Side-chain substitutions in a minibinder for ribosome-binding factor A

The target was ribosome-binding factor A from the Parcubacteria group: MTQRTDQLNSLLQQTLNEIFIREIEFPRDSLATITRVEVTPDLSWCTVWLSILPISKQGSTLKKVSSQQKKMQHLLNKTLHIRKVPKLKFEIDDTELKSRIIERELEKI

The starting binder had 66 residues: SELTVDELAAEFARFFSRLKRRLRSPDATEQDVQAYRGALRNLRRVLARDLIGDERFIDRVFAAIQ

Predicted starting complex, target first:
């Protein structure tokens, strides 16, 4: 990852965090956190990885956030004053799920 | 199918502990800082607006945060 893309990733994550807290609706009793942002080198796409708790609500919460993608995209375009603003897509960061699976396997020994 | 309060608190506590440990790593990035800050701000929303208000949940999660 180049220094320019690192700087852009940081700007995007900071801006998206503000949009998340101020403008986005989530299902009750769910926590959605942006854990990583990665822009493609051609600046076409920005992948936003979401860690969602509780794990049982990952599907419904991802659906709720994704349904607001156009709203987030609009606010991002309005807030950032750069030549090309990448298009957003959302993915699950499954680190907590993988850690829990590993823990359960270790308990069986 | 539904998590108990204890199970839910454990999931949240593990998540916040992991993010906090990530910040102490020598290879921590600005994205790690923003993830932790974002998680704390969104937890405030959950505690203020949503119904995970059980005192044991709050105490356990806050212990992980300090």
């Amino acid at each position: 990852m180049t220094q320019r893309t690192d700087q852009l990733n940081s700007l995007l994550q900071q801006t998206l965090n503000e949009i998340f807290i101020r403008e986005i609706e989530f299902p009750r009793d769910s926590l959605a956190t942006i854990t990583r942002v990665e822009v493609t080198p051609d600046l076409s796409w920005c992948t936003v990885w979401l860690s969602i708790l509780p794990i049982s609500k990952q599907g419904s919460t991802l659906k709720k956030v994704s349904s607001q993608q156009k709203k987030m995209q609009h606010l991002l375009n309005k807030t950032l004053h750069i030549r090309k603003v990448p298009k957003l897509k959302f993915e699950i960061d499954d680190t907590e799920l993988k850690s829990r699976i590993i823990e359960r396997e270790l308990e069986k020994i | 199918s539904e998590l108990t309060v204890d199970e839910l608190a454990a999931e949240f506590a593990r998540f916040f502990s992991r993010l906090k440990r990530r910040l102490r790593s020598p290879d921590a990035t600005e994205q790690d800082v923003q993830a932790y800050r974002g998680a704390l701000r969104n937890l405030r929303r959950v505690l203020a607006r949503d119904l995970i208000g059980d005192e044991r949940f709050i105490d356990r999660v806050f212990a992980a945060i300090q």

The binder's first helix lay against target Leu31, Leu53 and Pro54 and reached Glu96. Its second ran from target Gln13, across the strand bearing Thr33 and Thr35, to the loop around Phe26. Every structure and outcome here was computed, not measured. Each trial altered the best binder so far, called the parent sequence.

Trial 1 made Q31N, Q34H and L43V. Binder Gln31 had hydrogen-bonded to target Gln13 and Val37, Gln34 had met Gln13 and Asn17, and Leu43 had grazed Leu31. Predicted binding was far worse than the parent's. No reliable pose emerged, leaving the cause unresolved.

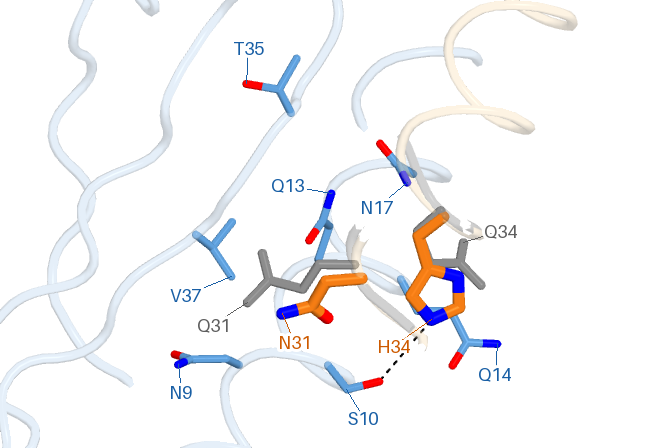
Q31N and Q34H near target Gln13, Asn17 and Val37, with old side chains gray, new ones orange and target residues blue. Throughout, dashed lines are the polar contacts of just the one model drawn; the discussion ignores those that don't recur across predictions.

Trial 2 made F12M and F15M. Both phenylalanines had packed against target Leu31 and Leu53. The pair was predicted to disfavor complex formation. Met12 lost target Pro54 and Met15 lost Leu31 and Ser51, suggesting that flexible chains covered this surface less fully than rings.

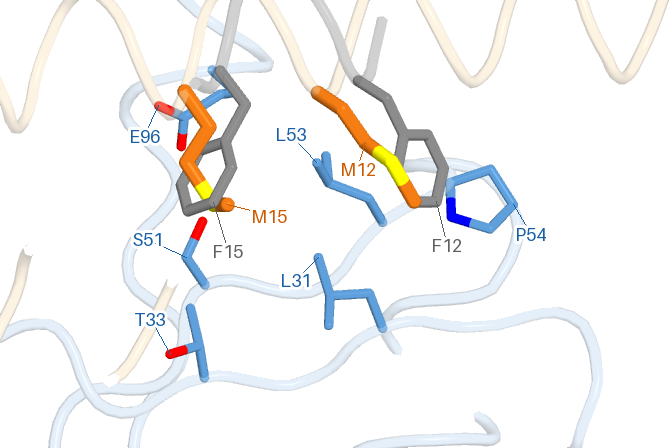
F12M and F15M beside target Leu31, Leu53 and Pro54.

Trial 3 made A35G and D50Q. Binder Ala35 had rested on target Thr35, and Asp50 against Arg28 and Asp29. Predicted binding moved downward. Gly35 hardly reached the target and Gln50 kept no stable contact. Either loss could have mattered, as could glycine's tendency to loosen helices.

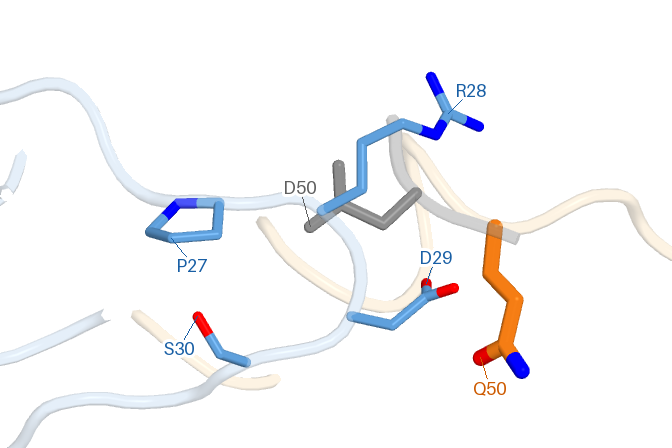
D50Q beside target Arg28 and Asp29.

Trial 4 made L3P, N42Q and E55P. Binder Asn42 had hydrogen-bonded to the backbone of target Ala32, Leu3 had brushed Pro54, and Glu55 had no steady partner. Predicted binding was better than the parent's, and all three were carried forward. The longer Gln42 packed against target Ile21, Phe26, Leu31 and Ala32. That plausibly helped, although the prolines could have contributed from outside the interface.

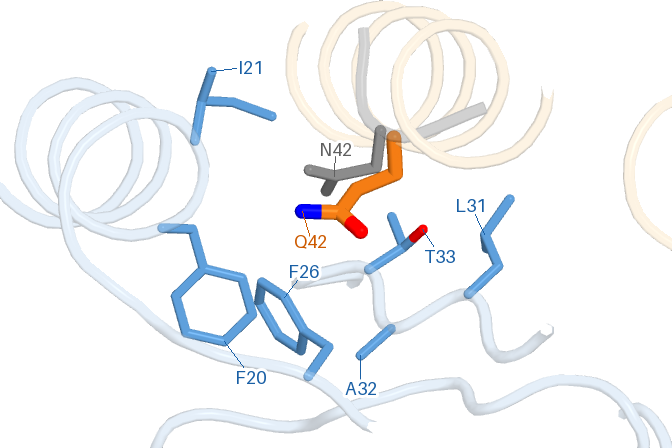
N42Q among target Ile21, Phe26, Leu31 and Ala32.

Trial 5 made E11I and R45I. Binder Glu11 had hydrogen-bonded to the backbone of target Ile55, and Arg45 to that of Ser30 while touching Phe26. The pair was predicted to disfavor the complex strongly. No credible pose remained, perhaps because isoleucine's side chain could make neither bond.

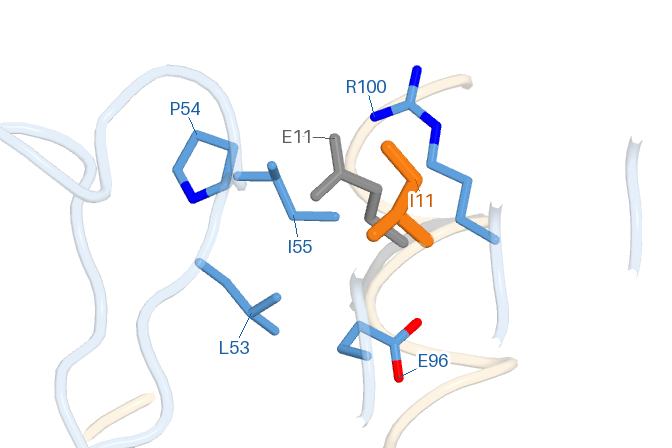
E11I overlaid on the parent pose, near target Pro54 and Ile55.

Trial 6 made E11K, R18Y and Q31R. Binder Glu11 and Gln31 had bonded to target Ile55 and Val37, respectively, and Arg18 had formed a salt bridge with Glu96. Predicted binding fell steeply, and the binder could not be placed confidently. Every substitution changed a charge, so none could be singled out.

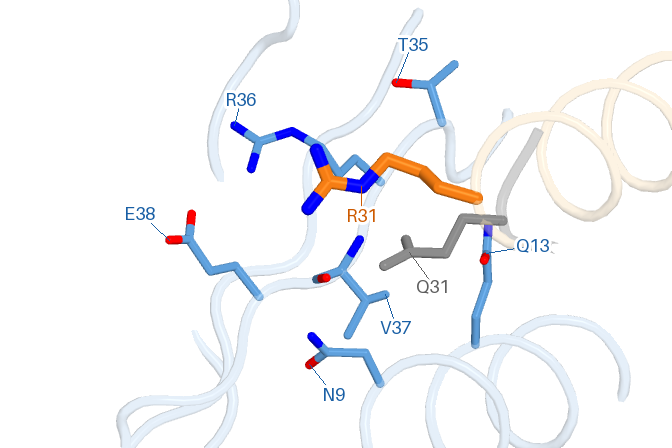
Q31R overlaid on the parent pose, near target Gln13, Arg36 and Val37.

Trial 7 made R18A, A35R and R41H. Binder Arg18 and Arg41 had paired with target Glu96 and Glu18, respectively, and Ala35 had touched Thr35. Computed binding was far worse than the parent's. Arg35 hydrogen-bonded to target Thr33 and Ser51, but both salt bridges vanished and the first helix lost other contacts. The bulky arginine may have displaced it.

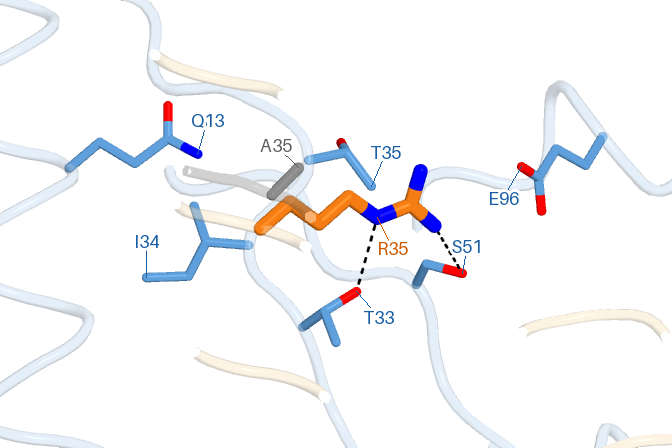
A35R beside target Thr33, Thr35 and Ser51.

Trial 8 made F12Y and R14I. Binder Phe12 had covered target Leu31, Leu53 and Pro54, while Arg14 had paired with Glu96 near Arg100. Modelled complex formation seemed essentially unaffected, and the parent stayed. Tyr12 held both leucines and Ile14 disengaged. Losing the salt bridge may have been offset by relieving repulsion from target Arg100.

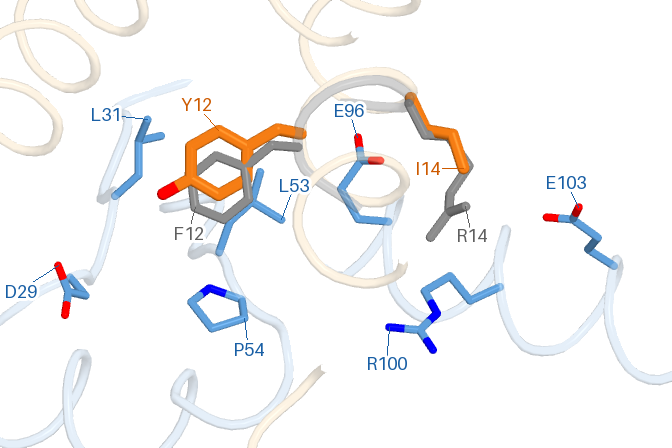
F12Y and R14I near target Leu31, Leu53, Glu96 and Arg100.

Trial 9 made F12M and L51Q, replacing that same phenylalanine and a binder leucine that had touched target Asp29. Predicted binding showed no clear shift, so neither was kept. Met12 retained target Leu31 and Leu53, while Gln51 lost contact. This tolerance pointed to F15M as the likelier liability in trial 2.

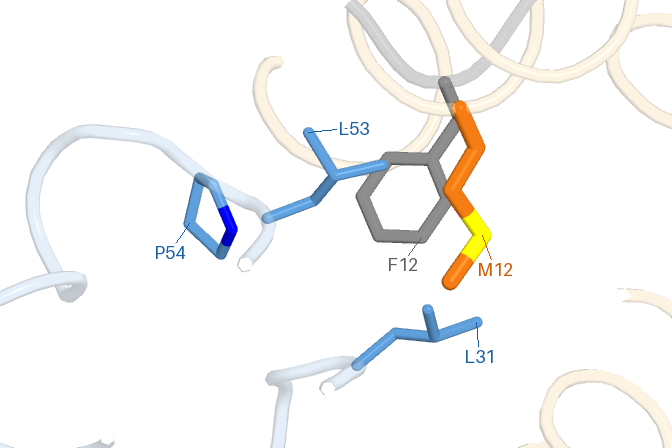
F12M beside target Leu31, Leu53 and Pro54.

Trial 10 made R14A, A39E and I52S. Binder Arg14 had paired with target Glu96, Ala39 had packed against Thr33, and Ile52 had skimmed Asp29. Expected binding was far below the parent's, with no dependable pose. Since Arg14 had seemed replaceable, forcing a charged glutamate into alanine's space was a reasonable suspect.

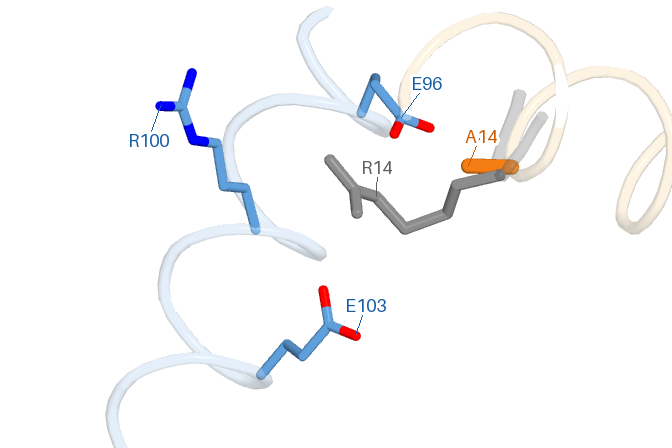
R14A overlaid on the parent pose, near target Glu96 and Arg100.

Trial 11 made R14Y, Q34N and Q42W. Binder Arg14 had met target Glu96, Gln34 had lain on Gln13 and Gln14, and Gln42 had nestled among Ile21, Phe26 and Leu31. The set was predicted to disfavor the complex heavily. No convincing pose formed. Tryptophan may have been too large, though its effect was not isolated.

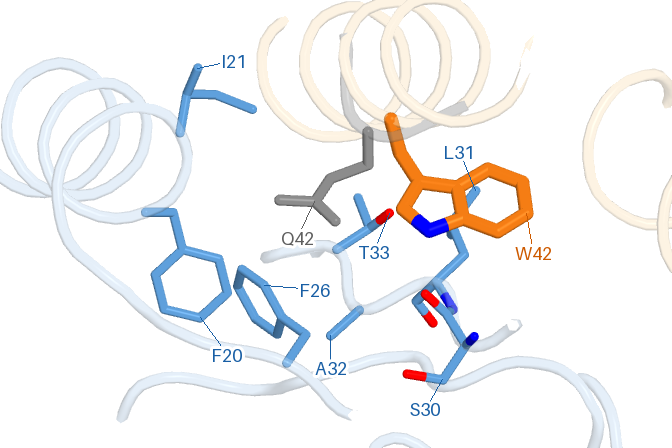
Q42W overlaid on the parent pose, among target Ile21, Phe26 and Leu31.

Trial 12 made R41L and L51G. Binder Arg41 had contacted target Glu18 and Ile21, and Leu51 had touched Asp29. Predicted binding held about level, and the parent remained. Leu41 kept Ile21 and Gly51 only grazed Asp29, suggesting that the Glu18 salt bridge was dispensable here.

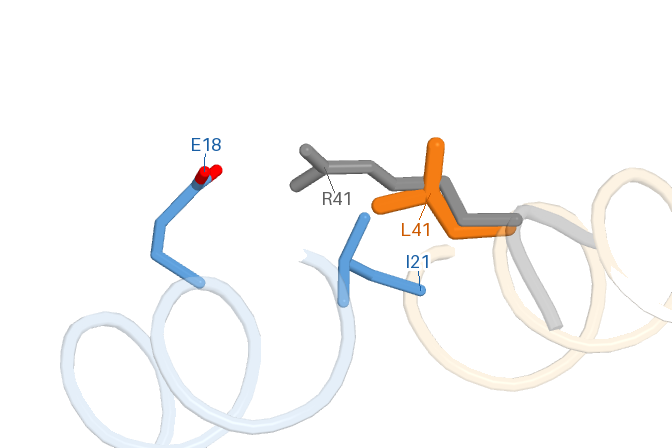
R41L beside target Glu18 and Ile21.

Trial 13 made L23A, Q34L and G53T. Only binder Gln34 had steadily touched the target, at Gln13, Gln14 and Asn17. Predicted binding surpassed the parent's, and all three were adopted. Leu34 kept those contacts and added target Ser10, while Ala23 and Thr53 stayed clear. Leucine probably suited the nonpolar stems of the target glutamines, but indirect help from the other substitutions remained possible.

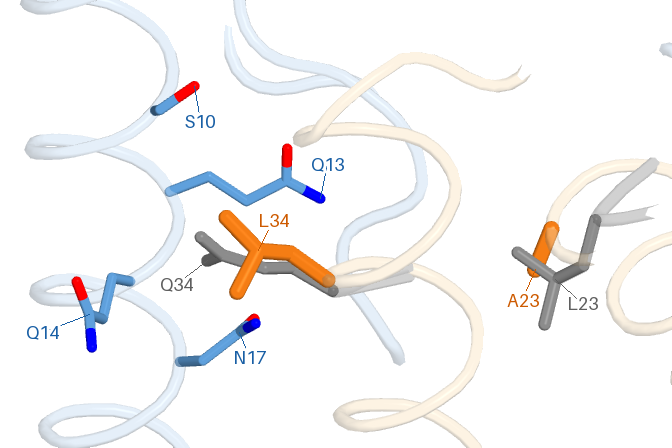
L23A and Q34L, with target Ser10, Gln13, Gln14 and Asn17.

Trial 14 made S17A and G38Q. Binder Ser17 had no stable partner, and Gly38 had lightly touched target Asn17 and Thr33. The pair was predicted to disfavor complex formation. Ala17 stayed clear, and Gln38 bonded to the backbone of target Asn17 and touched Ile21. However, binder Phe15 and Leu19 left target Thr35, which may have outweighed the gain.

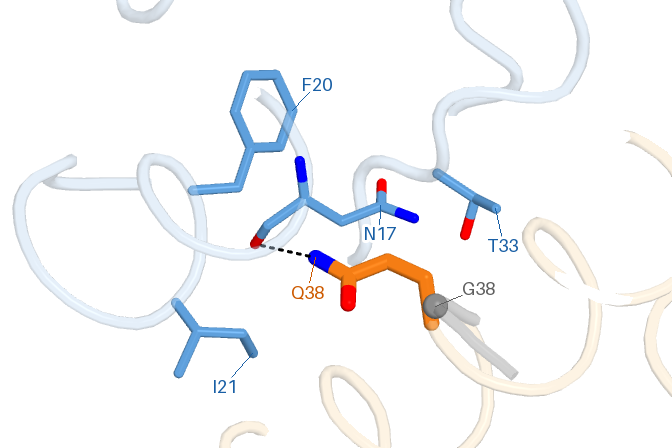
G38Q beside target Asn17, Ile21 and Thr33.

Trial 15 combined G38Q with L51G. Binder Gly38 had lain near target Asn17, and Leu51 against Arg28 and Asp29. Predicted binding moved upward, and this became the parent sequence. Gln38 again bonded to Asn17, this time with the Thr35 packing preserved, and binder Glu30 gained a bond to target Gln14. Gly51 lost contact. The value of Gln38 apparently depended on the accompanying substitution.

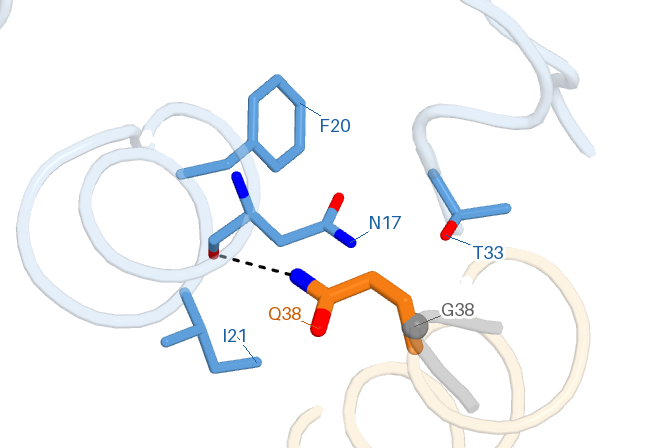
G38Q near target Asn17, Phe20 and Ile21.

Trial 16 made F15V and Q42M. Binder Phe15 had spanned target Thr33, Thr35, Ser51 and Leu53, and Gln42 had combined broad packing with a bond to Ala32. Predicted binding was worse than the parent's. Val15 reached only target Leu53 and Glu96, while Met42 kept some packing without the bond. Reduced coverage and lost polarity were both plausible costs.

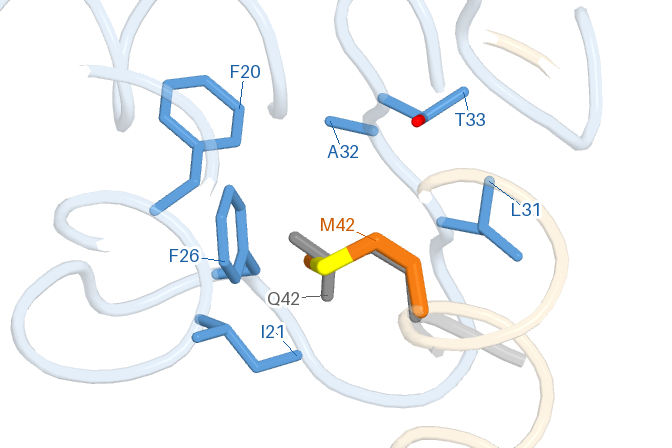
Q42M among target Ile21, Phe26, Leu31 and Ala32.

Trial 17 made Q38G, R41L and V46I. Binder Gln38 had bonded to target Asn17, Arg41 had paired with Glu18, and Val46 had packed against Phe26 and Leu31. The set was predicted to disfavor the complex. Gly38 lost its bond, Leu41 kept only target Ile21, and Ile46 traded Phe26 for Asp29 and Ser30. Given trial 12, positions 38 and 46 were the likelier causes.

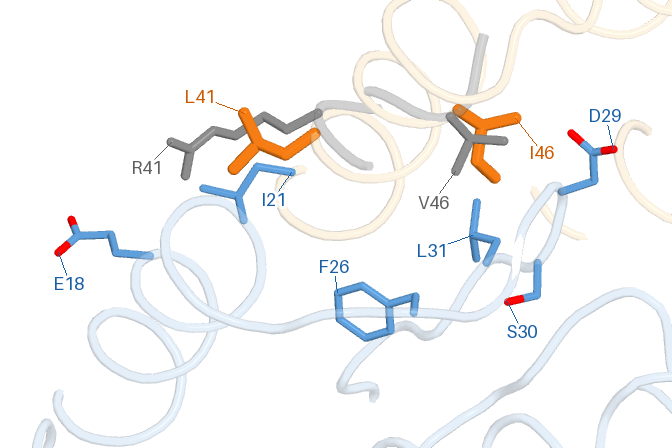
R41L and V46I near target Glu18, Ile21, Phe26 and Leu31.

The best design came from trial 15 and was predicted to bind far better than the start. It carried L3P, L23A, Q34L, G38Q, N42Q, L51G, G53T and E55P: SEPTVDELAAEFARFFSRLKRRARSPDATEQDVLAYRQALRQLRRVLARDGITDPRFIDRVFAAIQ

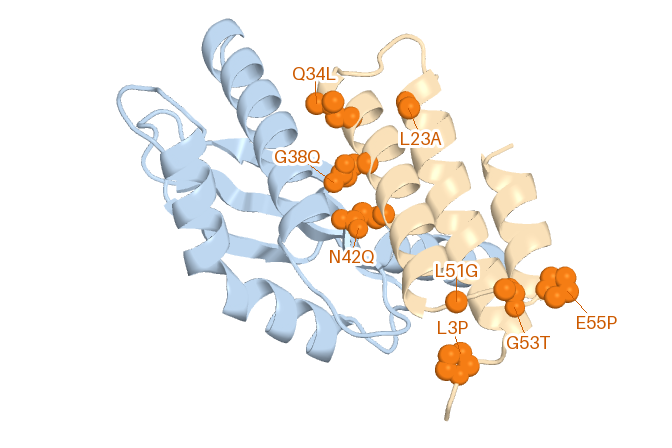
The final complex, with the target pale blue, the binder pale orange and side chains differing from the start as orange spheres.

The predictions favored a binder with an aromatic ring at position 15 over target Thr33, Thr35 and Leu53, and a large, mostly nonpolar residue at 12 against Leu31 and Leu53. Along the second helix they favored leucine at 34, alanine at 35 and 39, and glutamines able to both pack and bond to target backbone at 42 and, depending on context, 38. Binder Glu11, Arg18, Gln31, Arg45 and Asp50 supplied polar anchors that seemed worth keeping, while positions 14, 41 and 51 were more forgiving. The changes to avoid, all judged from combined substitutions, were removing those anchors, shrinking Phe15, placing long charged residues at 35 or 39, and putting a bulky ring at 42.